The target is an acylphosphatase from Solirubrobacterales; the sequence shown may be only one domain of it. The binder is a minibinder of 94 residues.

Target sequence: MARALRAIVHGRVQGVGFRAATVDRAVELGLLGWAKNQNDGTVAVHAEGDNAAVDALEAWLQEGPAAANVERVELVAAKVEGHEQFAVRGVPAGRFVVEPEAEGEGFLLWLELEDGWRRWRLTKPPSMVPADKRFAMLQDAAGDEPAPAGYVDAGLYEQGGRVAWPEAVERGHAVFVLHGQSLLGGFALQRTRGDGPGSGWFLIKRRDEFAVSR

Starting design: ESRFDRFLRALDAFFEGVEDNPGLSIEEILRAFERLLRRYSDVFRDSGERRAIMTRFGRGMNDLSEKAADRFDLEDLSRLVTVFLEFLRAGEAQ

Backbone model:
């Protein structure tokens, strides 16, 4: 059955491709979870899956990629959390806002990118239930910004996959991590067909330690 | 009751019918949806009406996802969205 590994990797391990390499290795091993830069300069890793795969990742973390200098790996107690992917965390991307529309019954999801905001219109707020697929329409938001107050939720968001922003949005598959009051953990925006404003998307909560069961 | 209002109710009824008939295949559902949309191909005239249609469709898609999550995968749902968006774009071109 599945086992969980939680590790804090100490050393020269940030800014050297450690998280990306950990994702690559975890995917090769069929493991799920996440790797995150922490404020104290360490990298935290959660991995869950087959016992042999978990053991292999633990051994690999002692070395890391060639550019890293791992000084020690601290093991921390952890349970299987039910992840469906191996995610990158701790890569800041910007702010997010969920607010009601000024007019009507809909909601707006805003994600801040380097070149401005992107906005999707929703008919219900984002869901913390992975089974729920929230229909979303990408809008033309050039030069627009969210209102200064009156949010359903707001906070910082992080890149959640290997593809950087804004390229993830342009490709039509954007994985991100929300740090809101109620909207927490991994999400995906997946485009159906077409591109640009007026395209249809689904906003989907990814299974992780924050997901809610229906 | 206007033709527009009849369309909105027909759209709501379509989603209820999908929920009420768990034996319908995605293909049968798409054909029914296409028939509904063809019947009302001339139904909206302005951006307010377009937004109302989008809101009802979005509500229906969310309800379908929540209540029939195990019947339809993301690709199935995406096909419904595609048919709907083609309808919206055809209405704009008039």
């Amino acid at each position: 059955m599945a086992r969980a590994l939680r590790a804090i990797v100490h050393g020269r391990v940030q800014g050297v491709g450690f998280r990306a390499a950990t994702v690559d290795r975890a995917v090769e091993l069929g493991l799920l979870g996440w790797a995150k830069n922490q404020n104290d300069g360490t990298v935290a890793v959660h991995a869950e899956g087959d016992n042999a795969a978990v053991d292999a990742l633990e051994a690999w973390l002692q070395e890391g990629p060639a550019a890293a200098n791992v000084e020690r790996v601290e093991l921390v107690a952890a349970k299987v959390e039910g992840h469906e992917q191996f995610a990158v965390r701790g890569v800041p991307a910007g702010r997010f806002v969920v607010e009601p529309e000024a007019e009507g019954e809909g909601f707006l999801l805003w994600l801040e990118l380097e070149d401005g905001w992107r906005r999707w219109r929703l008919t219900k707020p984002p869901s913390m239930v992975p089974a729920d697929k929230r229909f979303a329409m990408l809008q033309d938001a050039a030069g627009d910004e969210p209102a200064p107050a009156g949010y359903v939720d707001a906070g910082l968001y992080e890149q959640g996959g290997r593809v950087a922003w804004p390229e993830a949005v342009e490709r039509g598959h954007a994985v991100f991590v929300l740090h809101g009051q109620s909207l927490l953990g991994g999400f995906a925006l997946q485009r159906t067909r077409g591109d640009g404003p007026g395209s249809g998307w689904f906003l989907i909560k990814r299974r992780d330690e924050f997901a809610v069961s229906r | 009751e206007s033709r527009f209002d009849r369309f909105l109710r027909a759209l709501d009824a379509f989603f209820e019918g999908v929920e009420d008939n768990p034996g319908l295949s995605i293909e049968e559902i798409l054909r029914a949806f296409e028939r509904l949309l063809r019947r009302y191909s001339d139904v909206f005239r302005d951006s307010g009406e377009r937004r109302a249609i989008m809101t009802r469709f979005g509500r229906g898609m969310n309800d379908l996802s929540e209540k029939a999550a195990d019947r339809f995968d993301l690709e199935d749902l995406s096909r419904l969205v595609t048919v709907f968006l083609e309808f919206l774009r055809a209405g704009e071109a008039q």

The starting design meets the target through two of its helices, helix 3 and helix 4. They sit against a patch of strands and loops that offers two kinds of surface. One is greasy, formed by the target's F135, M137, F202 and I204. The other is rich in positive charge, from the target's K124, K133, R134 and R193, with R121 nearby. On helix 3, binder residues M54, F57 and M61 pack on M137, F135 and F202 respectively. T55 hydrogen-bonds to R121, R59 pairs with E105, N62 hydrogen-bonds to T123 and to the backbone of F135, S65 reaches the backbone of A131 and K133, and E66 forms salt bridges with K124 and R134, though it also lies near the like-charged D132. On helix 4, L74, L77, V81 and L85 supply the greasy contacts, while S78 and T82 pack on T192 and R193. The structures and the outcomes described here all come from computation, and no experiment has tested them. Each design below was built from the best one so far, called the parent.

With M61→I, the association of this binder with the target seems to improve, by a plain margin in the prediction. Residue 61 lies on helix 3, and both the old and the new side chain pack on the target's F202. Isoleucine is branched and stiffer than methionine, which may suit a fixed greasy contact better. Binder residue L74 also gained packing on K133. I61 was carried forward.

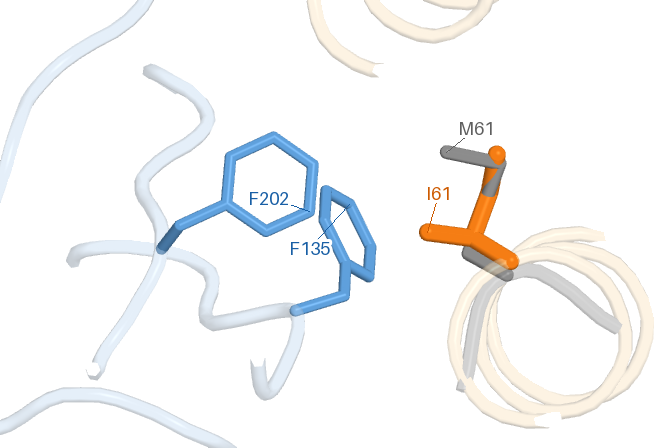
Close-up of M61→I beside the target's F135 and F202, with the old side chain in gray, the new one in orange and the target's residues in blue. Only one of the repeated predictions is pictured each time, with dashes for its possible hydrogen bonds; the text follows the consensus of the predictions, so the two can differ.

Note on A93→R: predicted binding stays put. Residue 93 is near the end of helix 4, and neither alanine nor arginine made a steady contact with the target. A positive charge placed there probably has nothing to work on. L74 lost its packing on K133, with no visible cost. The parent was kept.

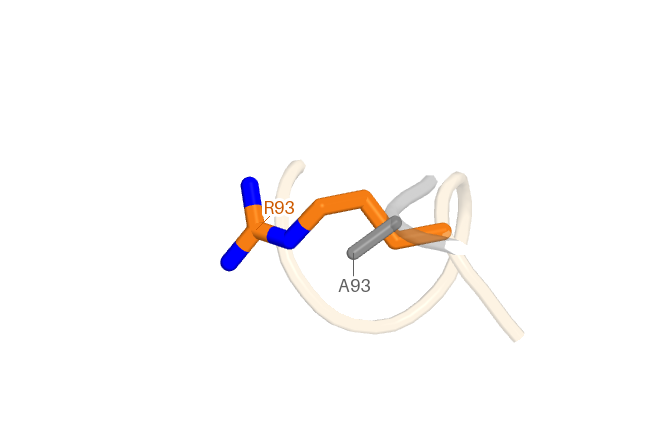
Close-up of A93→R, where no target residue is close enough to be drawn.

Following R51→K + M54→P + D63→P + L85→W, this binder will, by prediction, bind the target far less tightly. In the parent, M54 and L85 both packed on M137, D63 only grazed K124, and R51 had no steady contact. The model could not place the new design with confidence, so its contacts cannot be read. Two of the changes put proline into helix 3, and proline fits poorly inside a helix, which may be part of the trouble. The four changes cannot be separated, and none was kept.

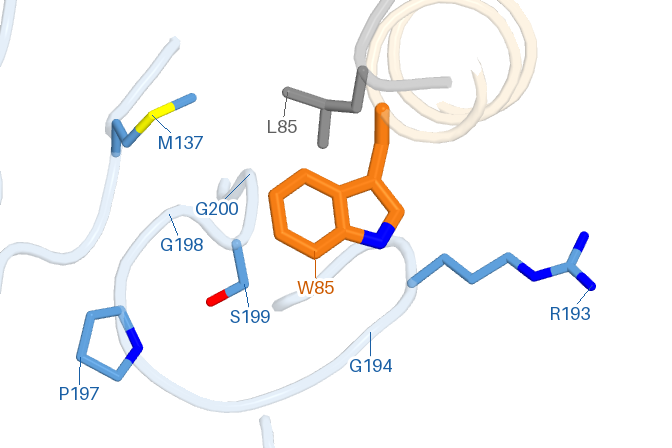
Close-up of L85→W with the target's M137, R193, G194, P197, G198, S199 and G200.

E66→S + L74→Q + L77→M + L85→H appears to impair binding to the target, and the predicted loss is large. E66 had bridged K124 and R134; L74 had packed on K133, Q190, F202 and I204; L77 on K133 and F202; and L85 on M137. The design removed a negative charge from a positive patch and put polar side chains at two greasy positions, a plausible reason for the loss. No reliable pose emerged to show which change mattered most. The parent stood.

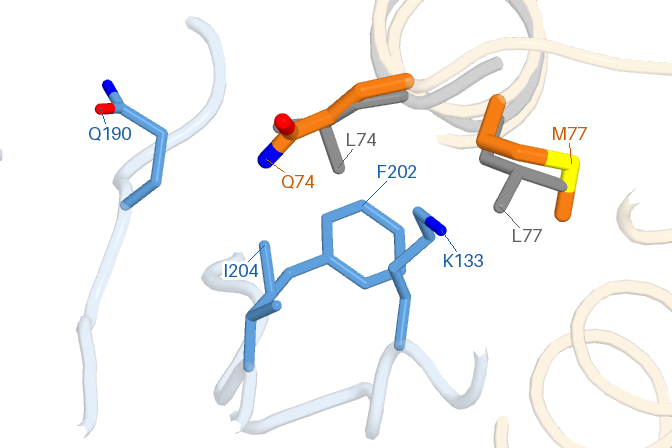
Close-up of L74→Q and L77→M, laid onto the earlier design's pose, with the target's K133, Q190, F202 and I204.

Where R51→P + I61→V + L74→W + L85→M is made, this binder's predicted affinity drops steeply. Three of these positions had greasy contacts: I61 on F202, L74 on its four-residue pocket wall, and L85 on M137. All three stayed hydrophobic, so a loss of greasiness does not account for the result. The proline in helix 3 and the bulk of tryptophan are both possible culprits, but the model settled on no trustworthy arrangement. Nothing was carried forward.

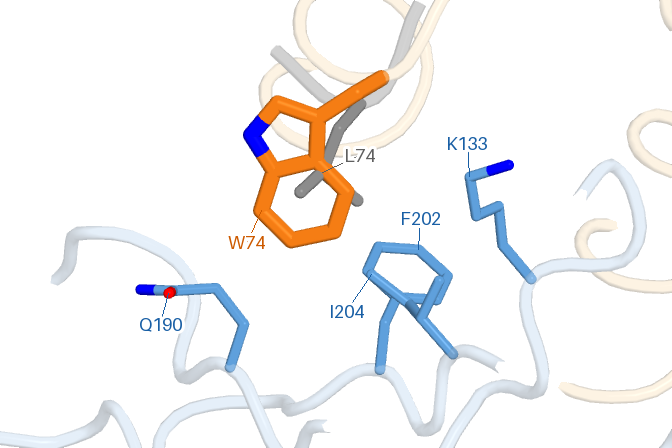
Close-up of L74→W with the target's K133, Q190, F202 and I204.

With G58→A + E66→V + S78→L + V81→I, the association of this binder with the target seems to deteriorate, and by a wide predicted margin. G58 had only brushed T123 and F135, S78 packed on T192, and V81 packed on F135, T192 and F202. E66→V swapped the acid that faced K124 and R134 for a neutral, greasy side chain, which may have cost the salt bridges. The other three changes all added bulk. The pose was again too uncertain to assign blame, and the parent remained.

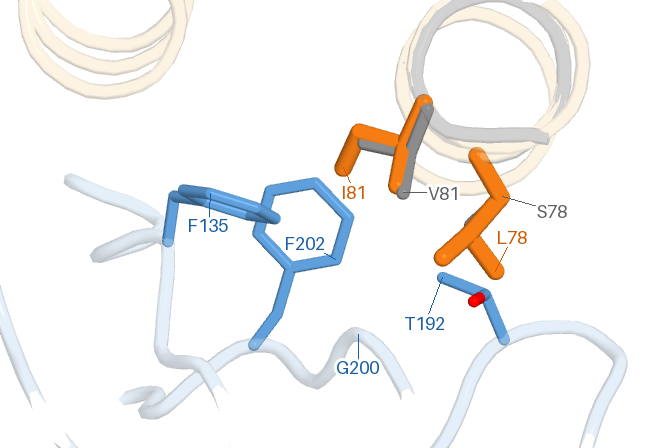
Close-up of V81→I and S78→L, laid onto the earlier design's pose, with the target's F135, T192, G200 and F202.

Note on T55→E + L74→M + T82→E + L85→W: predicted binding goes down, and far down. This time the contacts could be read, and some looked attractive. E55 formed a salt bridge with R121 in place of threonine's hydrogen bond, and E82 formed one with R193. Against that, M74 lost Q190, and W85 left M137 to pack on G194, G198 and S199. The new salt bridges evidently did not make up for the rest in the prediction, though the contacts do not say which change did the harm. The parent was retained.

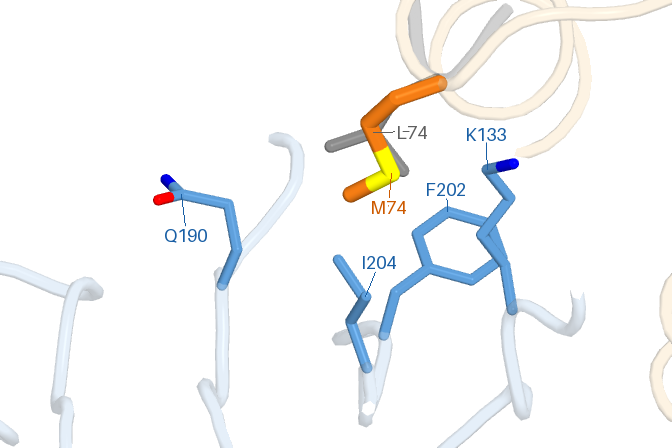
Close-up of L74→M with the target's K133, Q190, F202 and I204.

Following N62→D + V81→A + T82→S + E86→M, this binder will, by prediction, bind the target more tightly, by a plain margin. D62 gave up the hydrogen bond to T123 but still packed on K124 and R134 and kept its bond to the backbone of F135. Its negative charge may suit those two basic residues. A81 still packed on F135 and F202 but no longer on T192, S82 only grazed T192 and R193, and M86 found no steady partner. R89, itself unchanged, gained a hydrogen bond to the backbone of G198. The gain belongs to the set, and all four changes were carried forward.

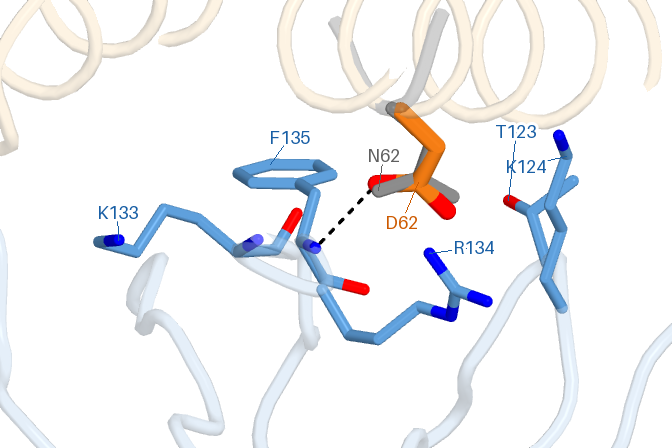
Close-up of N62→D with the target's T123, K124, K133, R134 and F135.

R59→Q + E66→D + L77→G + R89→F appears to impair binding to the target, with a large predicted loss. D66 kept the salt bridges with K124 and R134, so charge at that position was not what went missing. G77, with no side chain, only brushed F202 where leucine had packed on K133 and F202; that lost greasy contact is a likely contributor. Q59 packed on T123, and F89 traded the bond to G198 for packing on G194. The parent was unchanged.

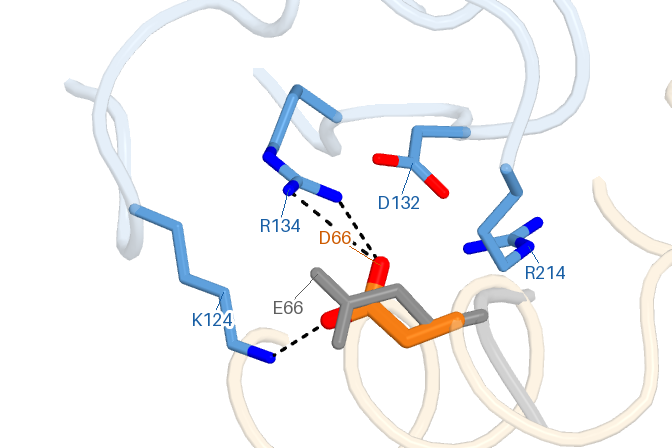
Close-up of E66→D with the target's K124, D132, R134 and R214.

Where S82→T is made, this binder's affinity is preserved, according to the prediction. This helix 4 position lies beside T192 and R193. Serine only grazed them, while threonine packed on R193. The extra methyl group seems to bring too little contact to matter. Serine stayed in the parent.

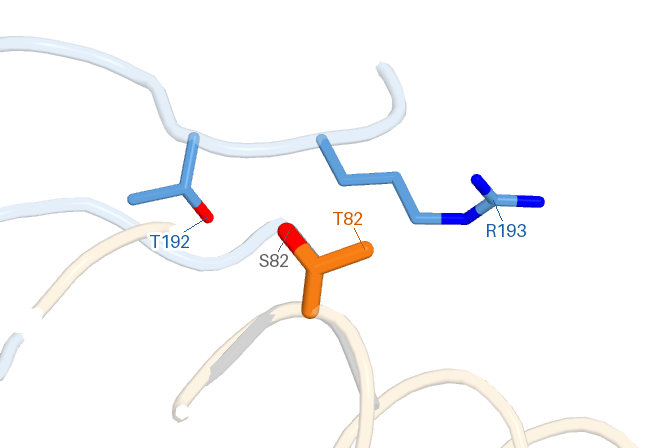
Close-up of S82→T with the target's T192 and R193.

With E66→Y, the association of this binder with the target seems to deteriorate, and the predicted drop is large. Because this change was made alone, the effect can be assigned to it. Glutamate had bridged K124 and R134 and packed on D132 and R214. Tyrosine kept only the R214 packing, plus a hydrogen bond from its own backbone to R214. The likely reason is the loss of a negative charge between two positive residues. E66 was kept.

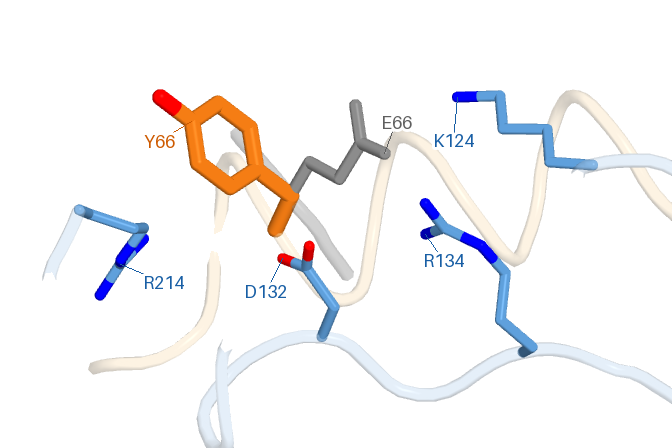
Close-up of E66→Y with the target's K124, D132, R134 and R214.

Note on F57→L + D62→L + E66→R + S78→K: predicted binding falls a long way. F57 had packed on F135, D62 on K124 and R134, and S78 on T192. The set removed two acids from the basic patch and added two positive charges, so repulsion is a reasonable inference. F57→L also gave up an aromatic ring that faced another. No dependable pose was found, and the parent held its place.

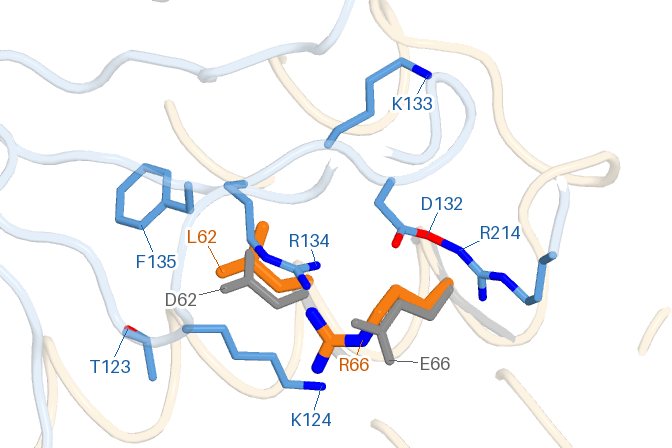
Close-up of D62→L and E66→R, laid onto the earlier design's pose, with the target's T123, K124, D132, K133, R134, F135 and R214.

Following R59→D + L77→M + S78→Y + L85→T, this binder will, by prediction, bind the target far less tightly. L85 had packed on F135 and M137; threonine, smaller and more polar, only grazed F135, T192, R193 and G200. M77 kept F202 but lost K133, and L74 lost both Q190 and F202. D59 packed on T123, and Y78 still packed on T192. The thinner greasy contact on helix 4 probably contributed, though the changes came together. The parent was left as it was.

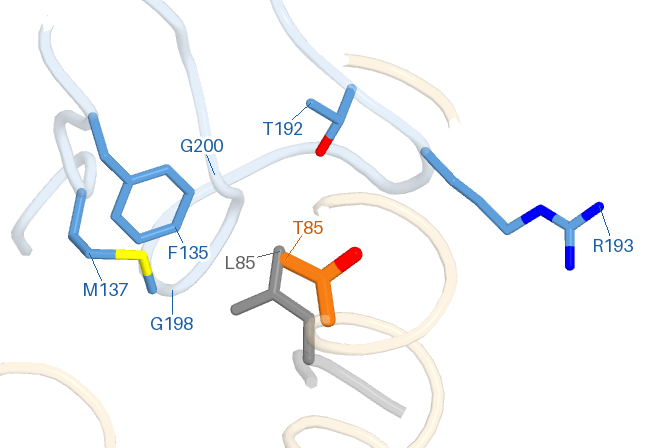
Close-up of L85→T with the target's F135, M137, T192, R193, G198 and G200.

G17→H + I26→L + A69→P + L88→V appears to have no effect on predicted binding to the target. Residues 17 and 26, on helices 1 and 2, had no steady contact before or after. In the loop between helices 3 and 4, residue 69 merely grazed A131 as alanine and as proline. V88 lost a light touch on M137. With so little of the interface involved, a neutral result is unsurprising. None of the four was adopted.

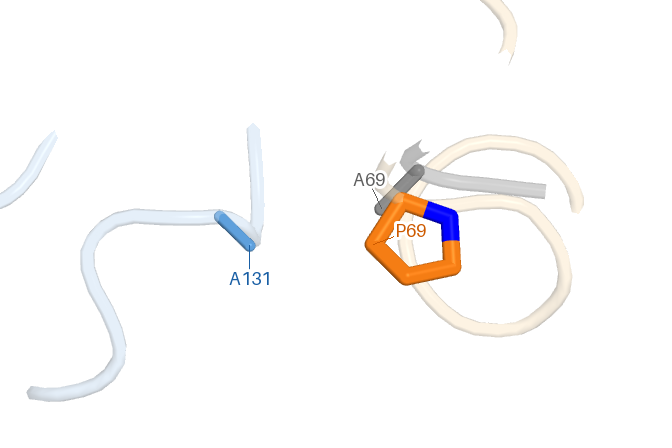
Close-up of A69→P with the target's A131.

Where I61→E + D63→S + E66→Q + L85→F is made, this binder's predicted affinity falls heavily. I61 had packed on F135 and F202, and glutamate would set a charge against those rings. D63 and E66 had both paired with the basic patch, D63 with K124, and their replacements are uncharged. Either mismatch could explain the loss, but the model offered no confident pose to choose between them. The parent was kept.

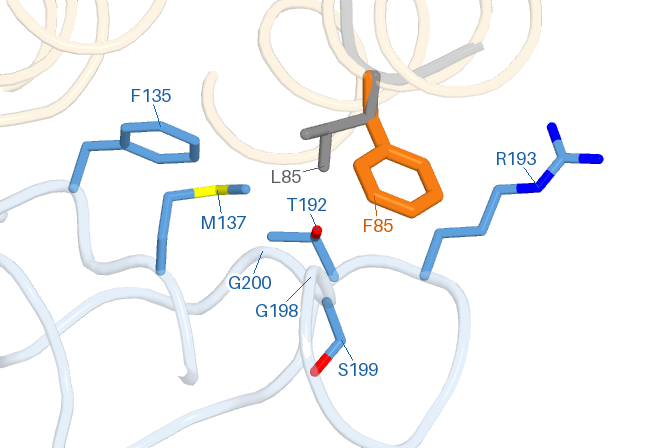
Close-up of L85→F, laid onto the earlier design's pose, with the target's F135, M137, T192, R193, G198, S199 and G200.

With M54→V + S82→V + L88→V + R89→E, the association of this binder with the target seems to hold at the parent's predicted level. E89 exchanged the hydrogen bond to the backbone of G198 for a salt bridge with R193, a natural pairing of opposite charges. V82 and M86 also packed on R193. In return, V54 only grazed M137, and V88 lost its light touch there. Gains and losses may have cancelled. The set was not carried forward.

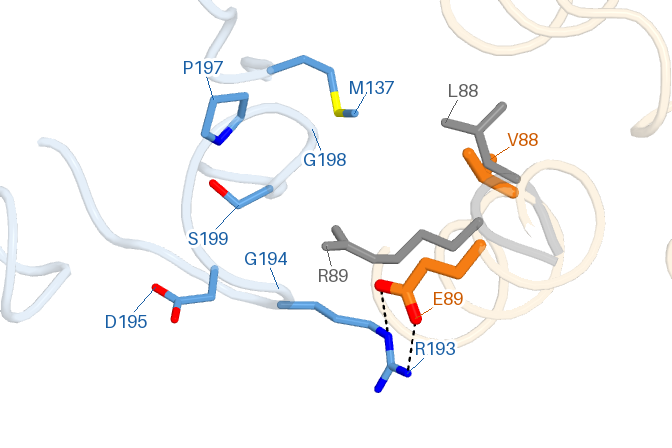
Close-up of R89→E and L88→V with the target's M137, R193, G194, D195, P197, G198 and S199.

Note on D62→N + E66→D + L85→K + R89→L: predicted binding goes down by a large margin. N62 recovered the hydrogen bond to T123, and D66 kept its salt bridges. K85, however, left F135 and M137 for G198, S199 and the backbone of D195, while L89 only brushed P197. Placing a charged side chain where a greasy one had packed is a likely part of the loss. The parent was unchanged.

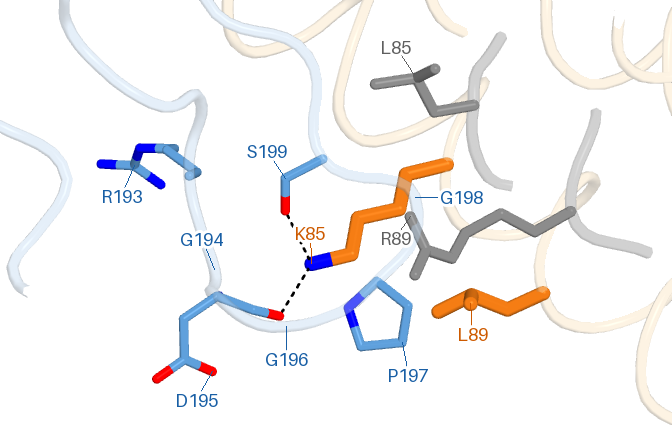
Close-up of L85→K and R89→L with the target's R193, G194, D195, G196, P197, G198 and S199.

Following D46→T + M54→V + A69→P + R89→E, this binder will, by prediction, bind the target more tightly, by a plain margin. V54 still packed on M137, and E89 again formed a salt bridge with R193, on which S82 and M86 now packed too. L85 gained G200, while S65 lost its bond to the backbone of A131. T46 had no steady contact, and P69 still only grazed A131. The opposite charges of E89 and R193 may have helped, but M54→V and R89→E had also appeared together in a set that brought no gain, so the credit stays shared. All four changes were carried forward.

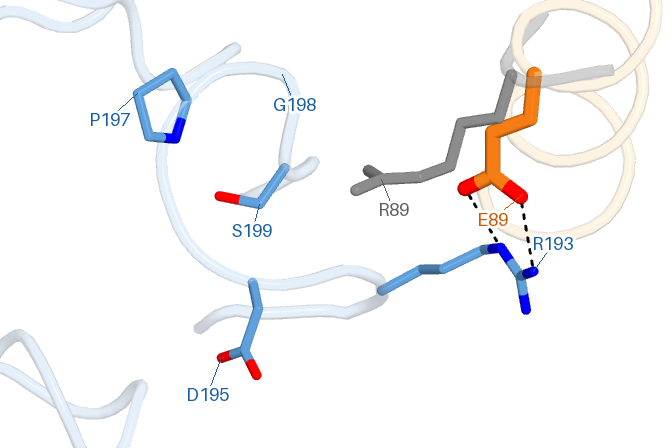
Close-up of R89→E with the target's R193, D195, P197, G198 and S199.

This last design was the best of all, and its predicted binding was far better than that of the starting design. It carries D46→T, M54→V, M61→I, N62→D, A69→P, V81→A, T82→S, E86→M and R89→E.

Final design: ESRFDRFLRALDAFFEGVEDNPGLSIEEILRAFERLLRRYSDVFRTSGERRAIVTRFGRGIDDLSEKAPDRFDLEDLSRLASVFLMFLEAGEAQ

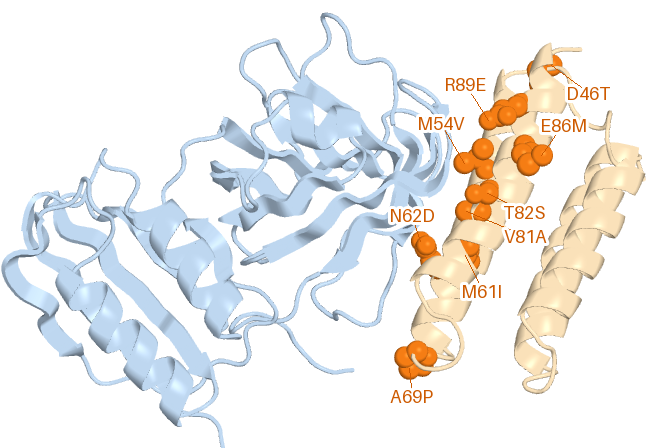
The whole final complex, with the target in pale blue, the binder in pale orange, and the side chains that differ from the start shown as orange spheres.

The predictions favor a binder that matches this site's two surfaces. Toward F135, M137, F202 and I204 they favor hydrophobic side chains at 54, 57, 61, 74, 77, 81 and 85. Isoleucine at 61 is the best supported, since it was tested alone. Leucine at 85 outlasted every replacement, whether larger, smaller, polar or charged, and wherever the new contacts could be read, the packing on M137 was gone. Those replacements always came in company, however, as did those at 74 and 77, so the case for leucine at all three is strong but indirect. At 81, alanine came in with a favorable set and the bulkier isoleucine with a poor one.

Toward K124 and R134, the predictions favor acids. Glutamate at 66 is the firmest lesson: tyrosine alone cost a great deal, and every set that replaced it did badly. Even aspartate, which kept the salt bridges, appeared only in sets that lost, so length may matter as well as charge. Aspartate at 62 fits the same patch, and glutamate at 89 can pair with R193, though neither was tested alone. Position 82 is forgiving, as serine and threonine performed alike.

What to avoid, on this evidence, is positive or neutral side chains at 66, polar or charged ones at 61 and 85, and proline within helix 3. Changes away from the contact surface, such as the one at 93, promise little. A new salt bridge is no guarantee either: those at 55 and 82 came in a set that was predicted to bind far worse.